Side-chain edits to a minibinder against an NlpC/P60 protein

The binder covers a patch of loops, strands and a short helix on an NlpC/P60 domain-containing protein from Croceicoccus. This surface mixes leucines, a phenylalanine and small alanine and glycine residues with histidines and several arginines. The binder has 70 residues and three helices. All the structures and binding effects below come from computation, and none was measured.

Target sequence: MSNPHTVAAAEAFVGSPFRLRGRDPMTGLDCVGLIAAVTDRVGGKARPPTSYGLRNTSINAMLSSASASGLRRTENPSAGDVLLFDLGAGQFHLAVAVGPEAIVHAHAGLRKVVQGKPDPSWKRIAAWQIPTHFKD

Starting binder: MSKEEEIRELERKAEEYYREMVEKYGPPPEEEGLSEEEKRELRLMVMGQSDDPEPRRNFIRYRRLLEELD

Each step edits the binder and is compared with the reference, meaning the best design so far, initially the starting one.

Step 1 is M45Y in helix 2, where the methionine lies against target F18 and L20. The variant is predicted to bind worse and is dropped. It cannot be placed reliably on the target, perhaps because a rigid, polar-tipped ring does not fit where a flexible hydrophobic chain did.

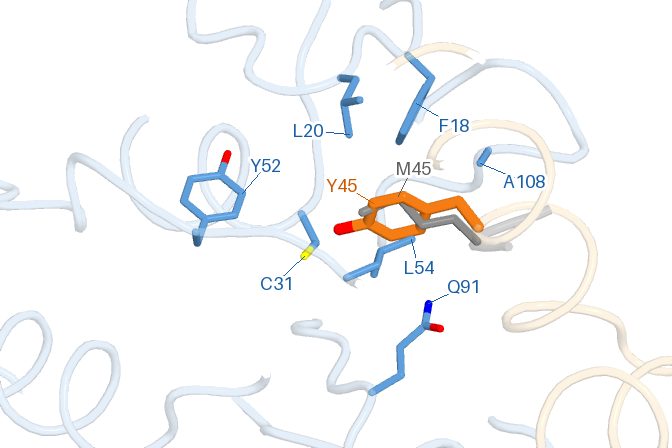
M45Y near target F18 and L20, with the old side chain gray, the new one orange and target residues blue. In every panel, a dashed line is a polar contact in that particular model; the discussion ignores those that don't recur across predictions.

Step 2 is G48A, also in helix 2, where the glycine only grazes target L87 and Q91. Computed binding goes up, and this becomes the reference. The new methyl meets L87, probably filling a small gap, and alanine also suits a helix better than glycine. In helix 3, binder R56 trades a backbone hydrogen bond with target L87 for a salt bridge to target D119, I60 reaches target G88, and R63 hydrogen bonds to target Q91.

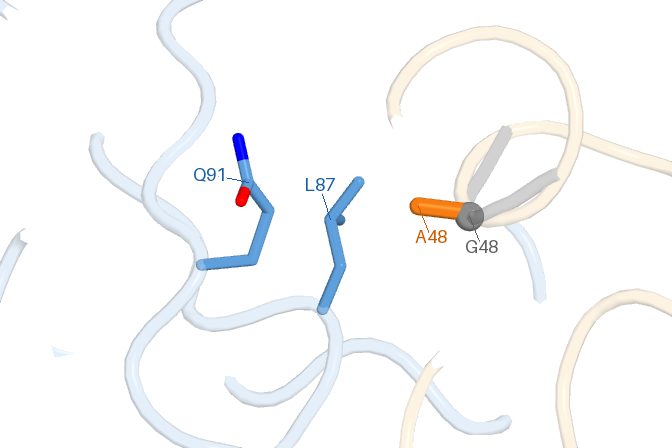
G48A beside target L87 and Q91.

Step 3 is M45Q/L69E. M45 touches target F18, L20 and A108, while L69 in helix 3 has no lasting target contact. The pair is predicted to be harmful and is discarded. Glutamine only skims those residues and E69 makes no contact. A polar amide probably suits this greasy spot poorly, though L69E may contribute.

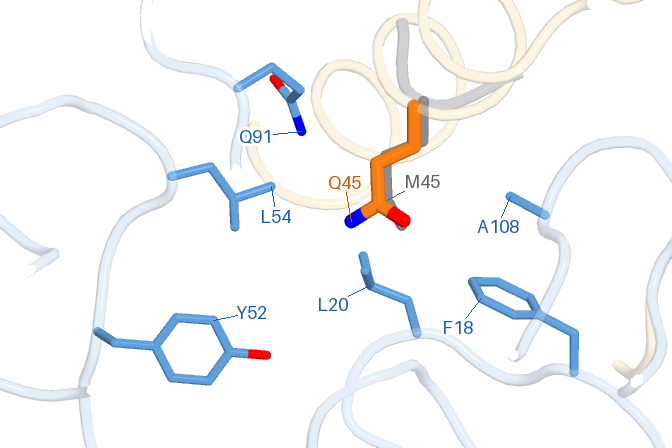
M45Q near target F18, L20 and A108.

Step 4 is E38A/F59L. E38 in helix 2 rests against target L20 and forms a salt bridge with target R21, and F59 in helix 3 touches target Q91. This design ranks worse, so the reference stays. Alanine hardly reaches its neighbours, L59 moves to target A89, and binder R56 exchanges its salt bridge for hydrogen bonds. Losing charge pairs is a plausible cost, but either edit could be responsible.

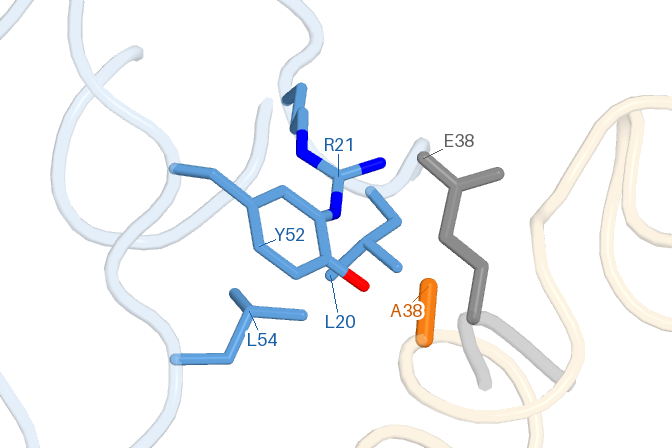
E38A near target L20 and R21.

Step 5 is E37L/E41L in helix 2. E37 brushes target L54, while E41 touches it and pairs with target R21. The edits are predicted to be harmless but no improvement, and are not kept. L37 now contacts target L54 and L41 target L20, so hydrophobic contact may make up for the lost salt bridge.

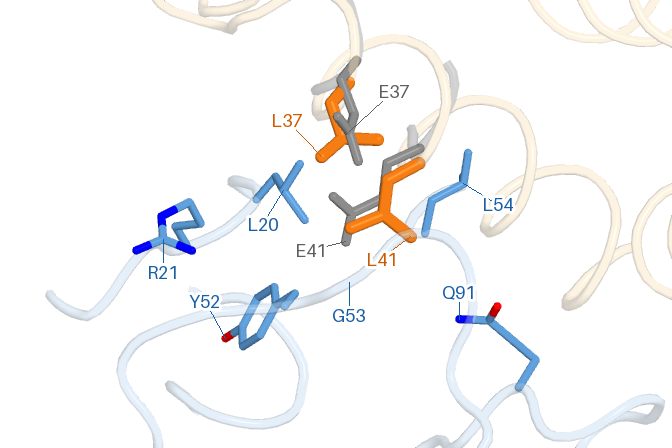
E37L/E41L near target L20, R21 and L54.

Step 6 is Y25I/V46S. Y25 in helix 1 leans on target L110, and V46 in helix 2 covers target A108 and G109. Computed binding goes down sharply, and both are dropped. Isoleucine still reaches L110, but serine makes only glancing contact. Binder M21 also loses target G109, and E38 its salt bridge. A small polar residue may cover this spot poorly, although the edits cannot be separated.

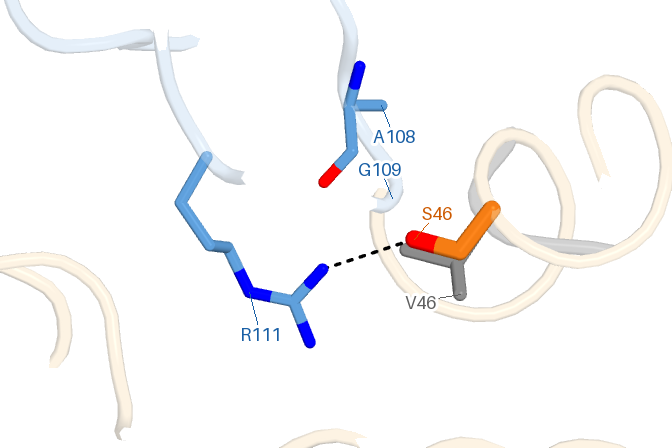
V46S near target A108, G109 and R111.

Step 7 is P27V/V46Y. P27, in the loop after helix 1, grazes target R111, and V46 sits over target A108 and G109. The design is predicted to bind far more weakly and is set aside. Both new residues keep those contacts, but binder M45 loses target F18 and L20, and E38 loses L20. Tyrosine may prop helix 2 away from the surface, or removing proline may alter the loop.

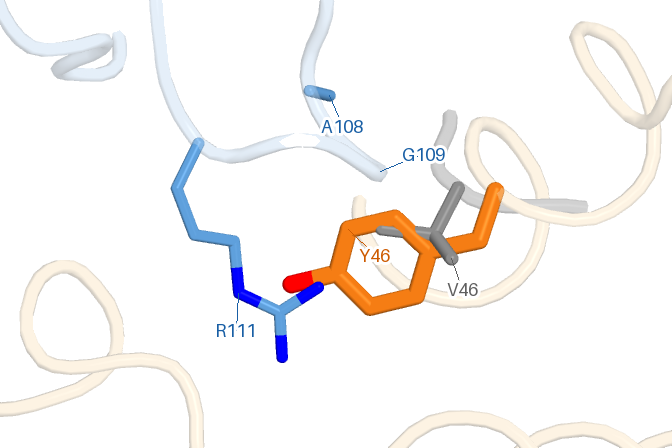
V46Y near target A108, G109 and R111.

Step 8 is E37W/L42F in helix 2, where E37 skims target L54 and L42 touches target F18. The result ranks worse and is not kept. Tryptophan adds no real contact. Phenylalanine reaches target F18, L20 and A108, but binder E38 and M45 lose L20, suggesting that added bulk displaces existing contacts.

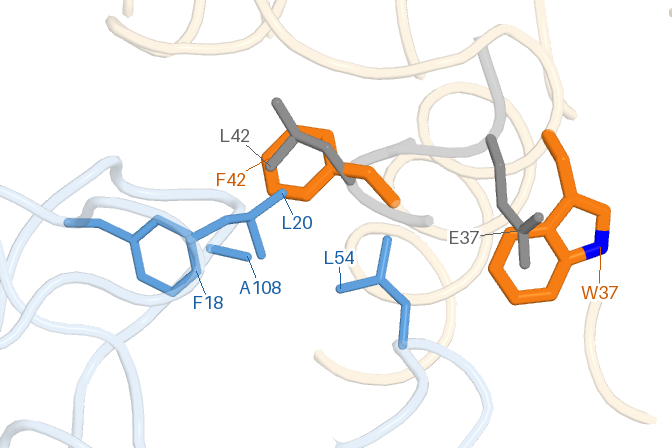
E37W/L42F near target F18, L20, L54 and A108.

Step 9 is V46A alone, shortening the side chain over target A108 and G109. Computed binding goes down, so valine stays. Alanine holds A108 but loses G109, and is probably too small to span both.

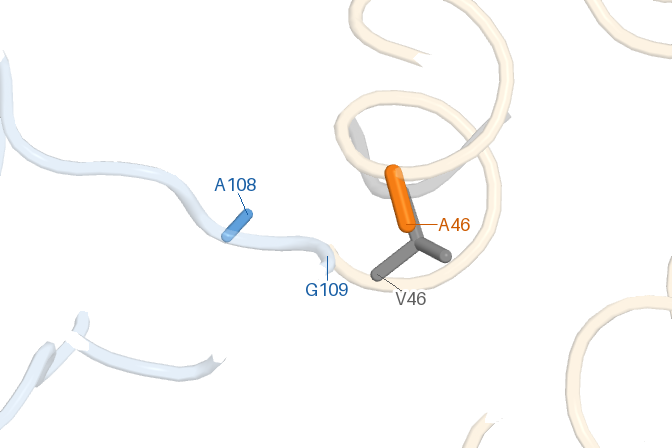
V46A beside target A108 and G109.

Step 10 is E38M/A48Y. E38 contacts target L20 and R21, and A48 meets target L87. The pair is predicted to be very harmful and is discarded. No dependable bound arrangement emerges. A ring in a space suited to a methyl could clash, and the acid facing R21 is gone too.

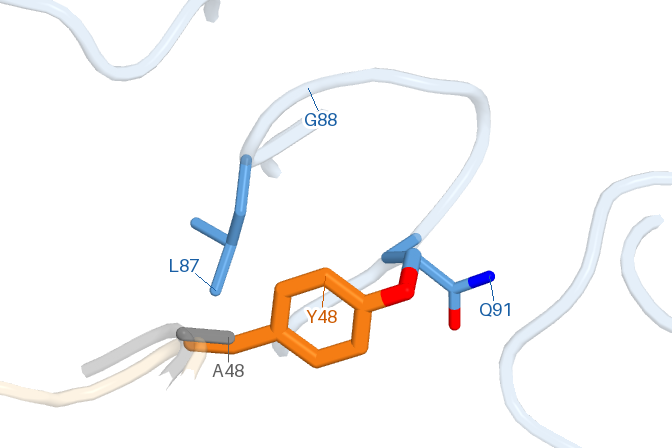
A48Y near target L87, G88 and Q91.

Step 11 is V46S/I60E, changing the residue over target A108 and G109 and the one against target G88. This ranks far worse, leaving the reference unchanged. Its placement is too uncertain to read contacts from, but turning two hydrophobic contact residues polar is a likely cause.

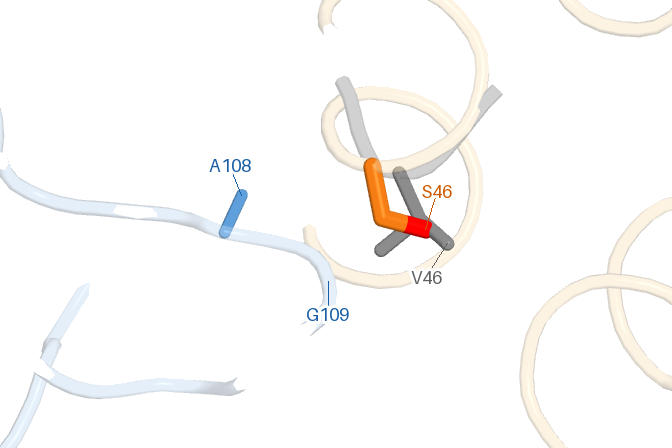
V46S beside target A108 and G109.

Step 12 is Y25H/E67Q. Y25 touches target L110, and E67 in helix 3 just reaches target A89. The design is predicted to bind more tightly and becomes the reference. Histidine keeps the L110 contact, Q67 hydrogen bonds to the A89 backbone, and binder R63 adds a bond to the backbone of target G90. An amide can donate a hydrogen bond where a carboxylate cannot, which may help, though neither edit is tested alone here.

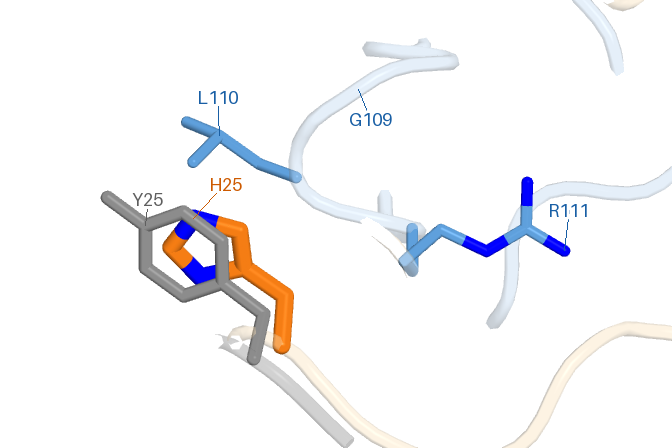
Y25H near target G109, L110 and R111.

Step 13 is M21I/R43A. M21 in helix 1 lies against target G109, and R43 in helix 2 has no persistent target contact. Computed binding goes down, and neither is kept. Isoleucine still touches G109, while binder Y18, G26 and P28 engage target R111 and P29 lets go of it. These contacts do not explain the decline.

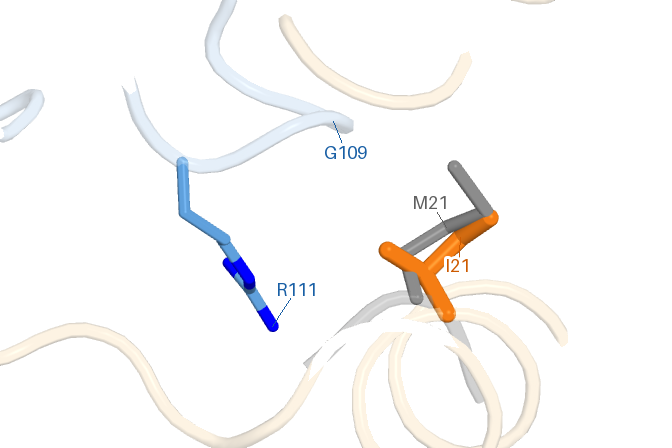
M21I near target G109 and R111.

Step 14 is E38I/Q49R in helix 2. E38 pairs with target R21, and Q49 hydrogen bonds to target H93, H107 and the A108 backbone. The variant is predicted to bind much worse and is dropped. The modelled complex is unreliable. A longer, charged arginine may not fit glutamine's hydrogen-bond network, and E38I also removes a charge pair.

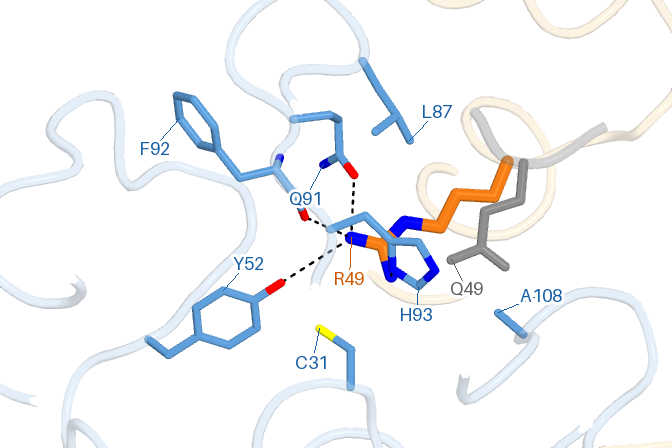
Q49R near target Q91, H93 and A108.

Step 15 is H25Y/A48G, restoring the starting residues where H25 touches target L110 and A48 touches target L87. It ranks far worse, so H25 and A48 stay. Tyrosine keeps L110, but glycine hardly reaches L87 and binder Q49 loses target H107. This fits the value of the methyl seen in step 2, though H25Y may share the cost.

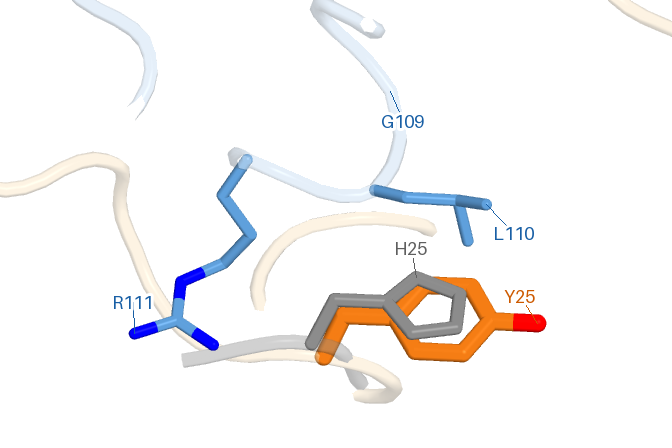
H25Y near target G109, L110 and R111.

Step 16 is E31G/V46A. The loop residue E31 has no regular target contact, while V46 covers target A108 and G109. Computed binding is about unchanged, and the reference stands. Alanine again holds only A108, but binder Y18 and H25 gain contacts with target R111, which may compensate.

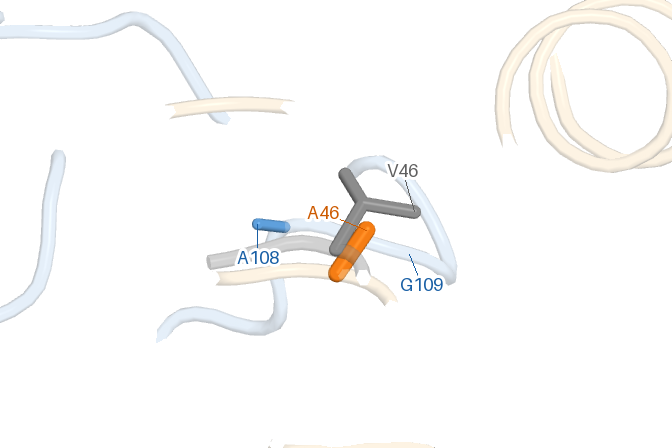
V46A with target A108 and G109.

Step 17 is V46A by itself on the current reference, again over target A108 and G109. It is predicted to bind more weakly and is not kept. Alanine scarcely meets either residue, binder P29 loses target R111, and R63 loses its bond to the target L54 backbone. This agrees with step 9 and hints that E31G offset a cost in step 16.

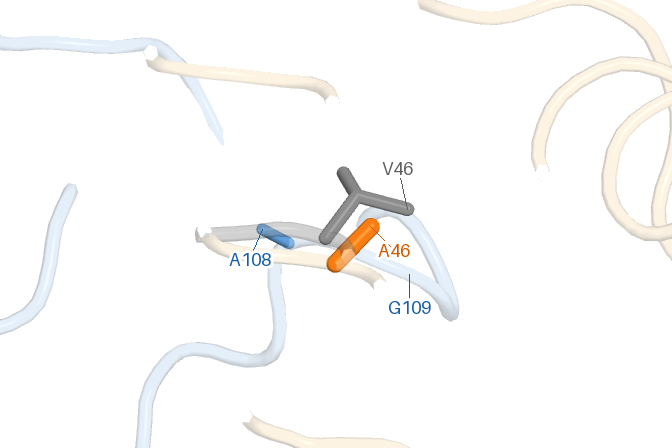
V46A facing target A108 and G109.

Step 18 is V22A/E30P. V22 in helix 1 grazes target R111, and E30 in the following loop grazes target R19. The pair is predicted to be helpful and is carried forward. A22 remains marginal, but P30 rests against R19, binder P29 reaches target F18, and the G26 backbone hydrogen bonds to R111. Proline may stiffen the loop in a useful shape, though V22A could share the credit.

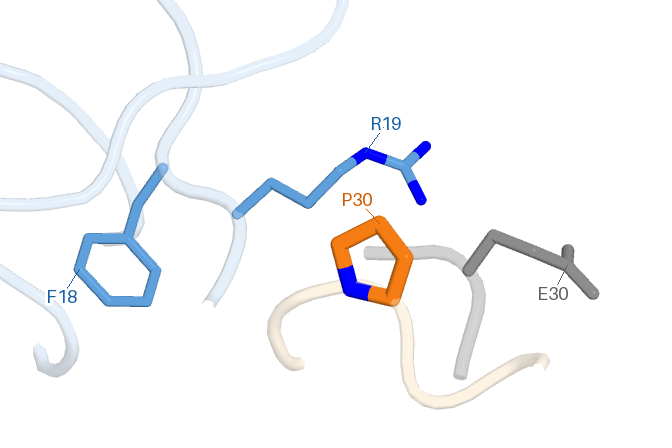
E30P beside target F18 and R19.

The best design overall is the one from step 18, carrying V22A/Y25H/E30P/G48A/E67Q. It is predicted to bind far better than the start, with a confidently modelled interface.

Final binder: MSKEEEIRELERKAEEYYREMAEKHGPPPPEEGLSEEEKRELRLMVMAQSDDPEPRRNFIRYRRLLQELD

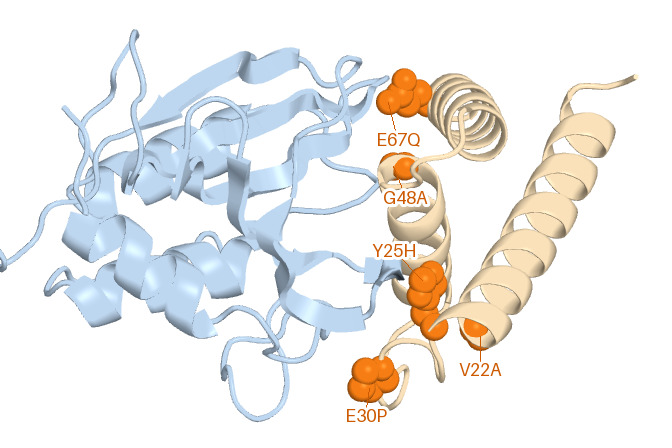
The final complex, with the target pale blue, the binder pale orange and side chains that differ from the start as orange spheres.

For this target, the predictions favor closely fitted hydrophobic side chains along helix 2: flexible M45 against target F18 and L20, with L42 alongside, medium-sized V46 over target A108 and G109, and small A48 at target L87. Single edits support the choices at 45, 46 and 48. Designs with aromatic residues at 42, 45, 46 or 48, or polar ones at 45 or 46, all rank worse, though many carry a second edit.

Around that core, the predictions favor keeping Q49 for hydrogen bonds to target H93, H107 and A108, and an acid at 38 facing target R21, although both were changed only in pairs. Positions 37 and 41 tolerate leucine together. On one flank, the favored design uses hydrophobic I60 at target G88, R56 opposite target D119, and the donors R63 and Q67 at the backbone around target A89. On the other, H25 meets target L110 and a proline-rich loop lies along target F18, R19 and R111. The predictions argue against adding bulk to the core, shrinking V46 or returning to glycine at 48.